Student: The target is a sporulation repeat-containing protein from the Pseudomonas syringae group: MDANGLSISWSVQLASMSNRANADNLQKTLRTQGYNAYIRTADGVNRVFVGPLIERAEADRLRDQLDKQQKLKGIVVRFQPERG

The starting minibinder has 76 residues: MNYEELFKSLSKKDIKEIEKIFELPEEKHKEAAEKLVKKIAKRTKDKKVKKFLESLLSNKENQMITFLDAYKRYKN

In silico complex, binder last:
């Protein structure tokens, strides 16, 4: 539970790359396919995620689906809301 | 197969080689991870491990830093 009593949520980290344009392209591709894709940039690395989802089990299934559909081995992580 | 199953199946020597990558400057991490993943994939007798690592290599531009991120989560 977060400070407001809301459930913790989960995302799948799919890819990590230094080139922002490549991250943008992957995000667009995923969104075209119906995935809620977003990017977080830190320390010169652009990480592409899909989510958030309320249940960990949903994120586990999404990870497996993306493995089959996109051939990307993902990691289920806690969703970190963007500061700001 | 997932990353936890992968890392549990790797030898102690291979795990130590992953950990040595983090001692390099960050701009070298992707290349070092690629070299190590190729080495393990060629050597391994485990077909599931081989398939997993070959999948990473087919998307090496996007998957090598993710591999390292996955290891950091596994060891914690």
């Amino acid at each position: 539970m977060d400070a407001n009593g809301l459930s913790i949520s989960w995302s799948v980290q799919l890819a990590s790359m230094s080139n922002r344009a490549n991250a943008d392209n992957l995000q667009k591709t995923l969104r075209t396919q119906g995935y809620n894709a977003y990017i977080r940039t830190a320390d010169g690395v652009n990480r592409v995620f899909v989510g958030p989802l309320i249940e960990r089990a949903e994120a586990d299934r999404l990870r497996d689906q993306l493995d089959k559909q996109q051939k990307l081995k993902g990691i289920v992580v806690r969703f970190q809301p963007e500061r700001g | 197969m997932n990353y936890e199953e992968l890392f549990k199946s790797l030898s102690k020597k291979d795990i130590k080689e992953i950990e040595k990558i983090f001692e390099l400057p960050e701009e070298k991490h992707k290349e070092a991870a690629e070299k190590l993943v190729k080495k393990i994939a060629k050597r391994t007798k485990d077909k599931k491990v081989k398939k997993f690592l070959e999948s990473l290599l087919s998307n090496k531009e996007n998957q090598m830093i993710t591999f390292l991120d996955a290891y950091k989560r596994y060891k914690n």

Where do they meet?

Tutor: Mainly along the target strands carrying Gln13 to Met17, Arg47, and Ile75 to Val77, and the loop from Lys71 to Gly74. The binder's helix 5 supplies most contacts. All structures and outcomes here come from computation, not experiment. Each step mutates the template, the best binder so far.

Student: What about Tyr3 to Leu with Glu26 to Lys?

Tutor: Tyr3, in helix 1, rests against target Lys73, Gly74 and Ile75; Glu26, in helix 3, grazes target Asp43. The pair underperforms badly in silico, with no reliable placement. Leucine may cover that patch poorly, though the charge reversal could also matter.

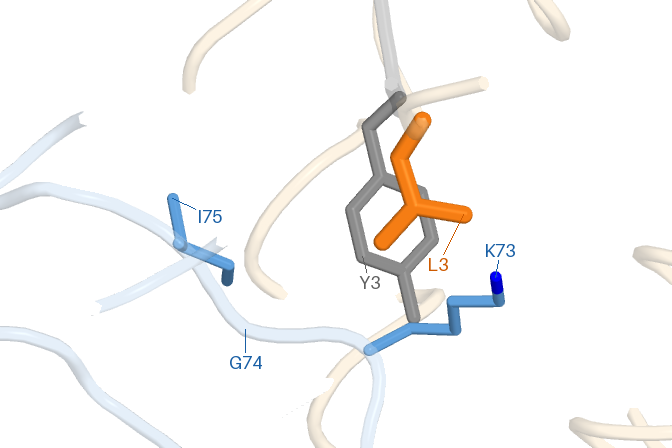
Tyr3 to Leu overlaid on the template's pose, with the old side chain gray, the new one orange, and target Lys73, Gly74 and Ile75 blue. Throughout, dashed lines are the polar contacts of just the one model drawn; the discussion ignores those that don't recur across predictions.

Student: And Tyr3 to Val with Asn62 to Tyr?

Tutor: Asn62, in helix 5, touches target Ala15 and Met17 and pairs backbones with Ser16. This step falls far below the template, and its pose is uncertain. Valine may be too short, or tyrosine too bulky against the strand.

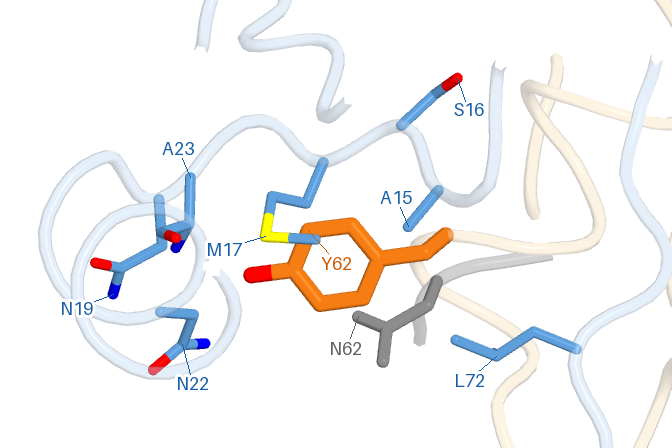
Asn62 to Tyr overlaid on the template's pose, near target Ala15, Ser16 and Met17.

Student: Glu61 to Gln and Thr66 to His?

Tutor: In helix 5, Glu61 brushes target Ser16 and Met17, while Thr66 hydrogen-bonds to Ser16 and touches Ile75. In silico, the variant underperforms heavily. No dependable pose emerges; perhaps histidine cannot fit where threonine's small hydroxyl serves.

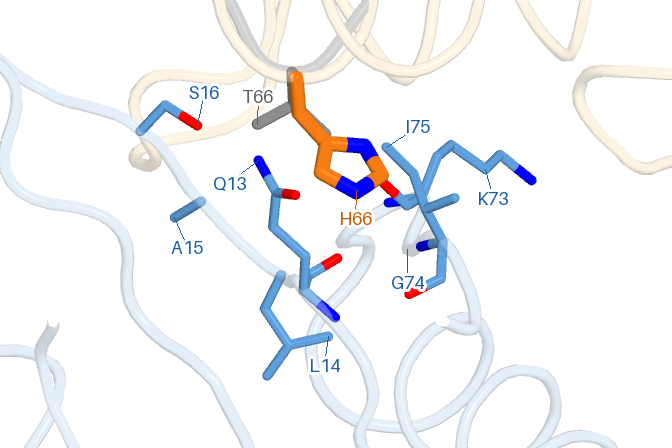
Thr66 to His overlaid on the template's pose, near target Gln13, Ser16 and Ile75.

Student: What do Ile40 to Leu and Arg73 to Gln do?

Tutor: Ile40, in helix 3, has no lasting target contact; the binder's Arg73, in helix 5, leans on target Val77. The pair outperforms in silico and becomes the template. Gln73 hydrogen-bonds to the backbone of target Val76, plausibly helping, although Leu40 could act through the fold. Binder Thr66 leaves target Ile75 and adds a backbone bond to Ser16, while binder Glu26 now sits near target Asp43.

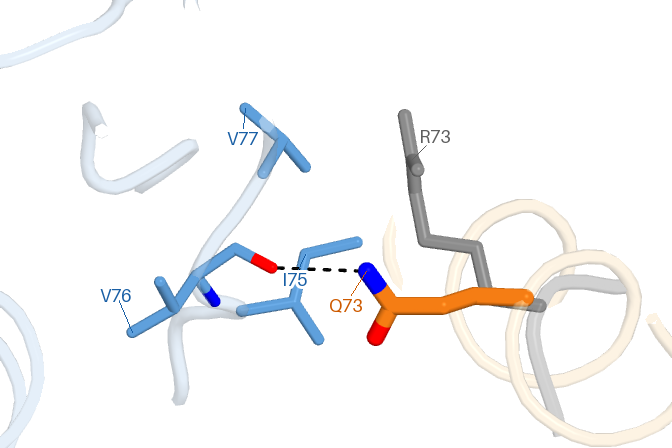
Arg73 to Gln beside target Ile75, Val76 and Val77.

Student: Tyr3 to Met with Glu61 to Arg?

Tutor: Tyr3 covers target Lys73 to Ile75, and Glu61 skims Ser16 and Met17. The result underperforms severely in silico, without a trustworthy pose. A flexible methionine may substitute poorly for the ring, but arginine's effect is inseparable.

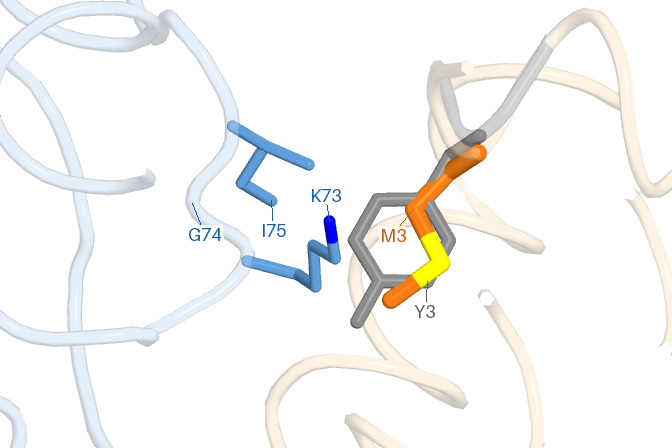
Tyr3 to Met overlaid on the template's pose, by target Lys73, Gly74 and Ile75.

Student: How about Tyr3 to Trp and Asp69 to Glu?

Tutor: Tyr3 covers that same patch; Asp69, in helix 5, hydrogen-bonds to target Gln13 and forms a salt bridge with Arg47. These mutations underperform by a wide margin in silico. Trp3 bonds to the backbone of target Gly74 but loses Ile75. Glu69 keeps both partners and adds Ser16, so contacts alone hardly explain the drop.

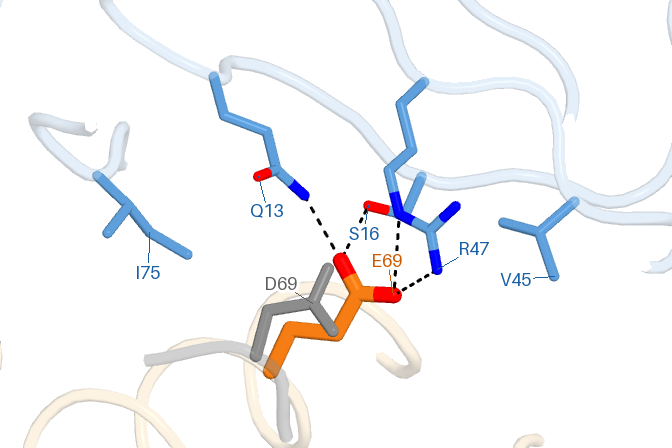
Asp69 to Glu with target Gln13, Ser16 and Arg47.

Student: Phe52 to Glu and Gln73 to Pro?

Tutor: Phe52, in helix 4, lies against target Lys73, and Gln73 bonds to target Val76. This step underperforms in silico. Glu52 forms a salt bridge with Lys73 but approaches the target's negative Asp67, and Pro73 loses contact. Repulsion, the missing bond or proline's strain on the helix could be responsible.

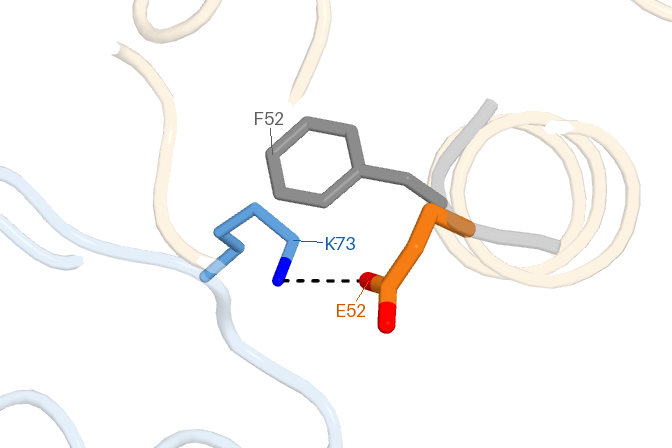
Phe52 to Glu beside target Lys73.

Student: Glu26 to Phe with Ser58 to Ala?

Tutor: Glu26 sits near the like-charged target Asp43; Ser58, in helix 4, has no stable contact. The variant outperforms in silico, and both mutations carry forward. Phe26 settles against target Val45, probably trading repulsion for hydrophobic contact. Ala58 stays off the target but may steady its helix.

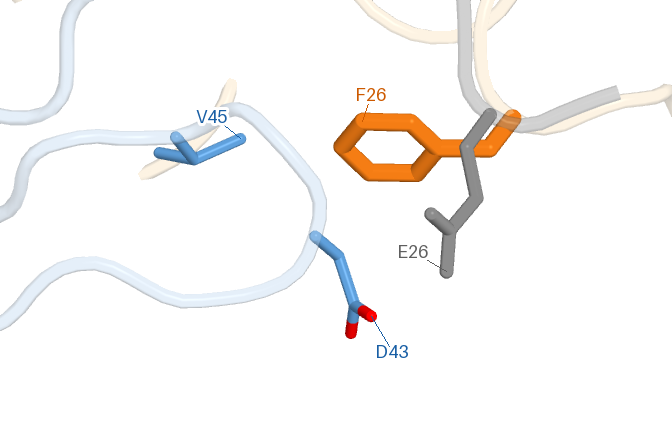
Glu26 to Phe with target Asp43 and Val45.

Student: What follows from Phe52 to Ser and Ile65 to Ala?

Tutor: Phe52 touches target Lys73, and Ile65, in helix 5, touches target Ser16. Together the mutations underperform sharply in silico. Ser52 hardly reaches Lys73; Ala65 still meets Ser16, but binder Asn62 loses its backbone bonds there. Smaller side chains may leave the interface poorly supported.

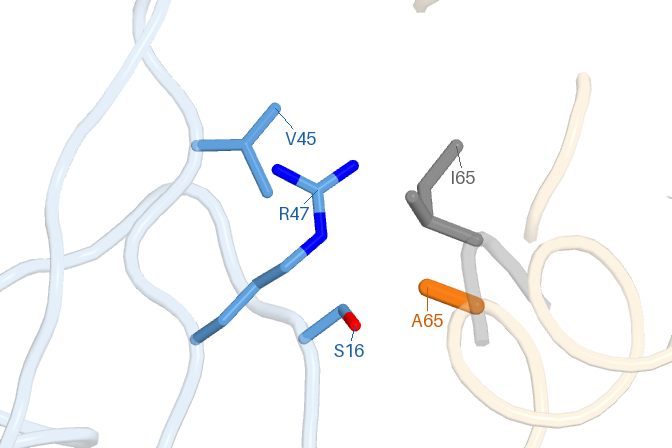
Ile65 to Ala near target Ser16, Val45 and Arg47.

Student: Ser55 to Asp and Asp69 to Gly?

Tutor: Ser55, in helix 4, grazes target Lys71 and Lys73; Asp69 holds target Gln13 and Arg47. The design greatly underperforms in silico and has no convincing placement. Glycine cannot supply the salt bridge and may loosen the helix.

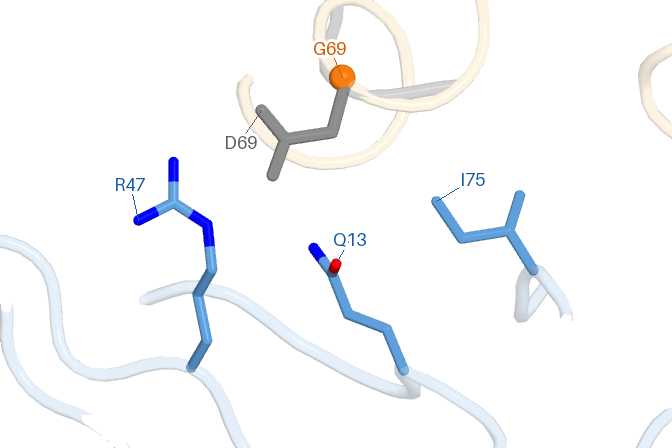
Asp69 to Gly overlaid on the template's pose, near target Gln13, Arg47 and Ile75.

Student: Phe26 to Tyr with Ile65 to Glu?

Tutor: Phe26 contacts target Val45, and Ile65 target Ser16. In silico, this pair underperforms markedly. Tyr26 keeps Val45, but Glu65 makes only glancing contact, and binder Asn62 and Thr66 each lose a backbone bond to Ser16. A charge may be unwelcome near target Met17 and Val45.

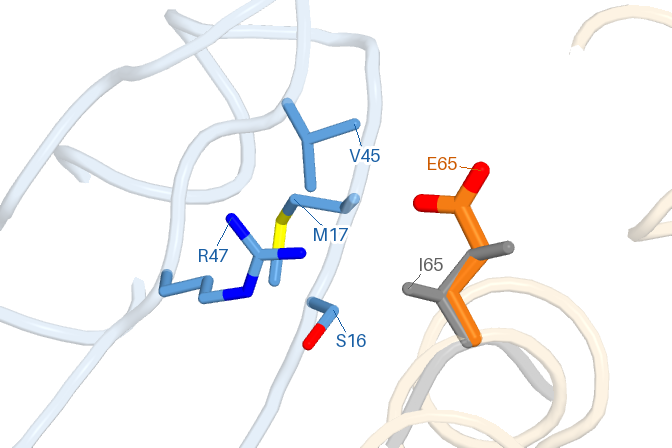
Ile65 to Glu among target Ser16, Met17, Val45 and Arg47.

Student: And Ile65 to Leu with Gln73 to Met?

Tutor: Ile65 rests on target Ser16, while Gln73 bonds to target Val76. The step underperforms in silico. Leu65 adds target Met17, and Met73 lies on Ile75 and Val77, but the Val76 bond disappears. Extra hydrophobic contact apparently fails to make up for altered hydrogen bonding.

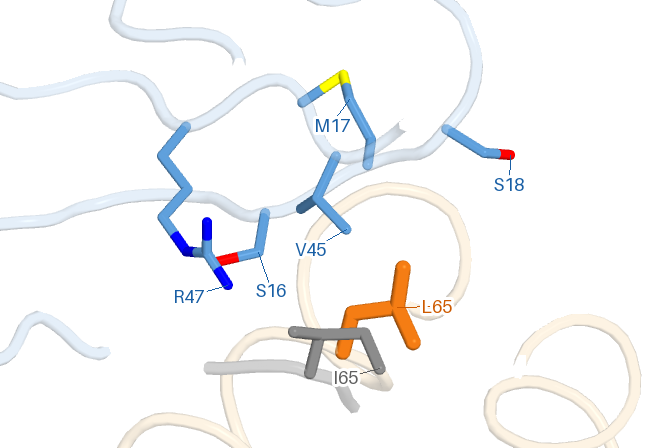
Ile65 to Leu near target Ser16, Met17 and Val45.

Student: Tyr3 to Pro and Ser55 to Pro?

Tutor: Both original residues reach target Lys73, the serine only faintly. This variant underperforms drastically in silico. The pose shifts: Pro3 touches only target Ile75, and Pro55 meets Lys73 as binder Phe52 and Leu56 leave it. Prolines probably distort these helices.

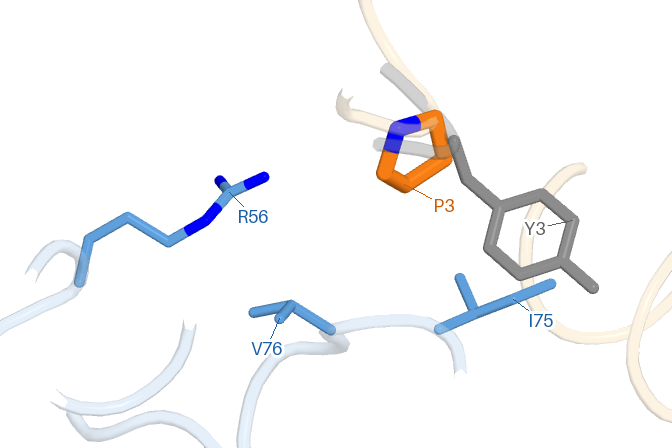
Tyr3 to Pro, with the old binder overlaid on the new pose, near target Arg56, Ile75 and Val76.

Student: What about Ala58 back to Ser, with Asp69 to Glu?

Tutor: Ala58 has no steady partner; Asp69 engages target Gln13 and Arg47. The pair underperforms strongly in silico. Glu69 again keeps both and adds target Ser16, while binder Asn62 and Thr66 each lose a backbone bond to it. Both Glu69 variants fare poorly, suggesting that extra length disturbs this network, though neither isolates it.

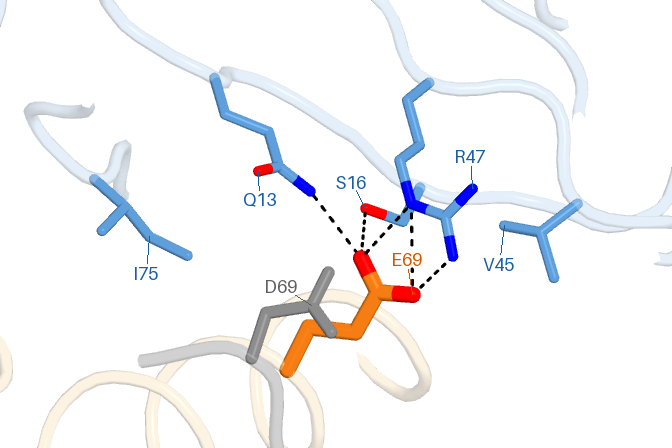
Asp69 to Glu beside target Gln13, Ser16 and Arg47.

Student: Tyr3 to Trp with Asn59 to Asp?

Tutor: Tyr3 sits by target Lys73 and Ile75. Asn59, in a loop, bonds to the backbone of target Lys71 and touches Leu72. In silico, the combination underperforms badly. Trp3 covers the patch, but Asp59 loses contact, perhaps because aspartate cannot donate asparagine's hydrogen bond. Binder Gln63 also loses its bond to target Leu14.

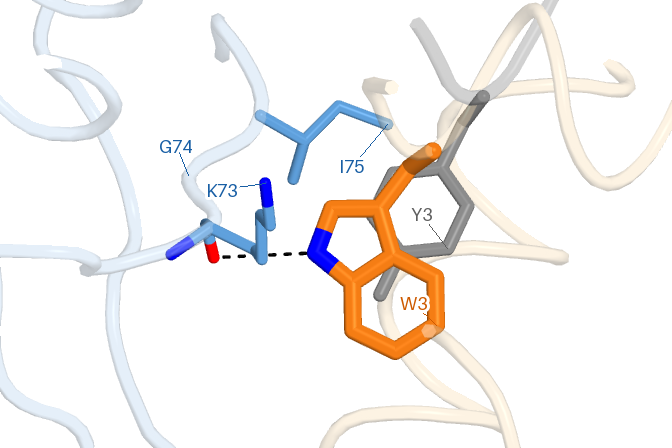
Tyr3 to Trp against target Lys73, Gly74 and Ile75.

Student: Ser55 to Val and Leu56 to Arg?

Tutor: Ser55 skims the target loop, and its helix 4 neighbor Leu56 presses on target Lys73. The step underperforms severely in silico, leaving the pose unresolved. Arginine beside that lysine could be repelled, and valine could crowd the loop.

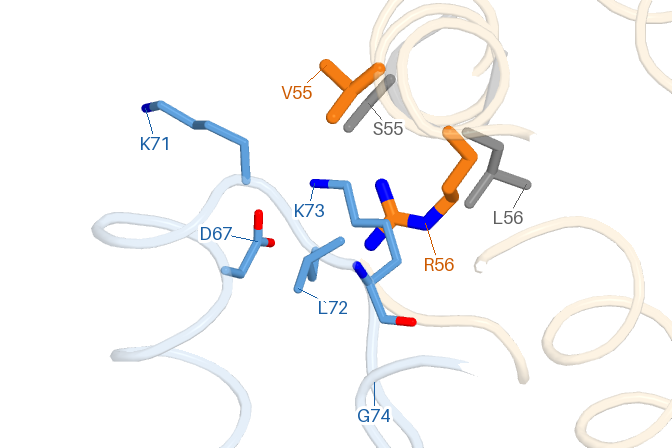
Leu56 to Arg and Ser55 to Val overlaid on the template's pose, near target Lys71, Leu72 and Lys73.

Student: Asn59 to Gln with Gln63 to Ile?

Tutor: Both original amides bond to target backbone: Asn59 at Lys71, and Gln63, from helix 5, at Leu14 and Lys73. The variant underperforms heavily in silico, with no credible pose. Isoleucine's side chain cannot hydrogen-bond, so an anchor is probably lost.

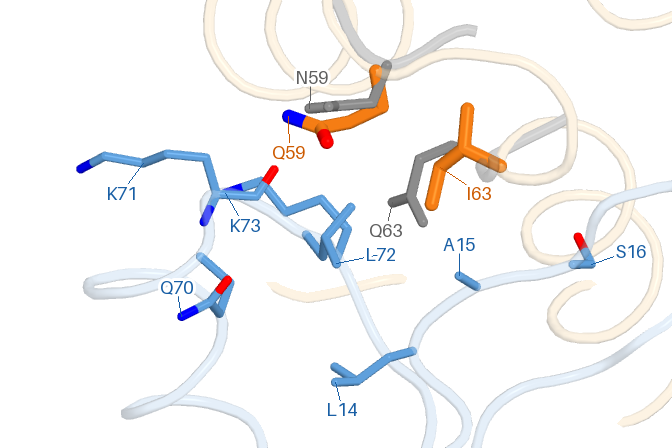
Gln63 to Ile and Asn59 to Gln overlaid on the template's pose, near target Leu14, Lys71 and Lys73.

Student: Lys30 to Ala and Lys60 to Ala?

Tutor: Neither lysine, in helices 3 and 5 respectively, holds a target contact. The pair outperforms in silico and becomes the template. The alanines make no steady contacts either, so the reason is unclear; better helix stability or reduced positive charge might contribute.

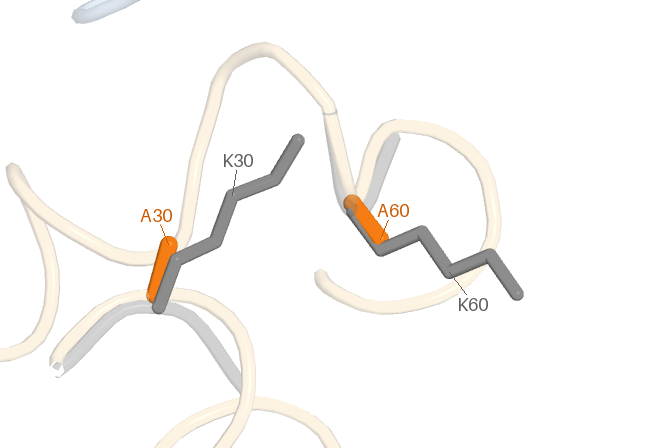
Lys30 to Ala and Lys60 to Ala, with no target residue close enough to draw.

Student: Asn59 to Trp with Asn62 to Gln?

Tutor: Asn59 contacts target Lys71 and Leu72, and Asn62 target Ser16 and Met17. This step underperforms in silico. Both replacements preserve those contacts, although binder Gln63 slips off target Leu72. Added bulk may be the cost, but the contacts explain little.

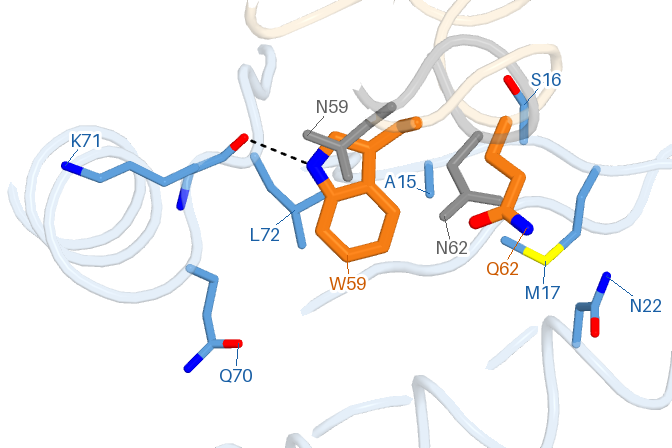
Asn62 to Gln and Asn59 to Trp near target Ser16, Met17, Lys71 and Leu72.

Student: Which design comes out best?

Tutor: The one carrying Glu26 to Phe, Lys30 to Ala, Ile40 to Leu, Ser58 to Ala, Lys60 to Ala and Arg73 to Gln. It far outperforms the start in silico, with a confidently predicted interface: MNYEELFKSLSKKDIKEIEKIFELPFEKHAEAAEKLVKKLAKRTKDKKVKKFLESLLANAENQMITFLDAYKQYKN

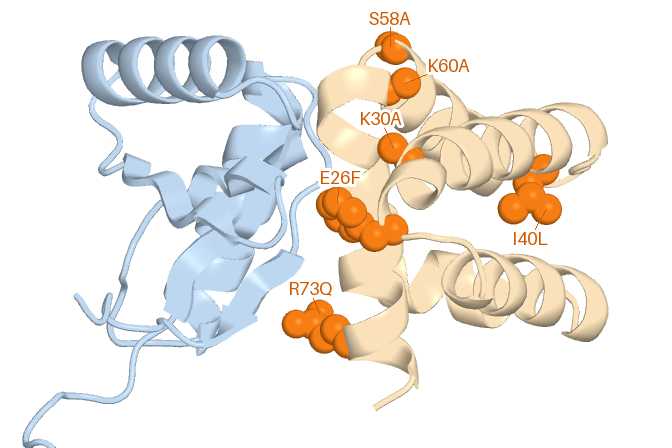
The final complex, with the target pale blue, the binder pale orange, and side chains that differ from the start as orange spheres.

Student: So what does this target want from a binder?

Tutor: The predictions favor polar groups that meet its exposed backbone: binder Asn59 at target Lys71, Gln63 at Leu14 and Lys73, and Gln73 at Val76. They favor compact binder residues, Asn62 and Thr66, around target Ser16, and the short acid Asp69 facing target Gln13 and Arg47.

Around these, they favor aromatic or hydrophobic binder side chains: Tyr3, Phe52 and Leu56 at target Lys73, Ile65 at Ser16, and Phe26 at Val45. Away from the interface, alanine suits binder positions 30, 58 and 60.

They disfavor replacing Tyr3, lengthening or removing Asp69's side chain, putting proline in contacting helices, and adding charges at binder positions 52, 56 or 65. Since the mutations come in pairs, each single-position preference remains an inference.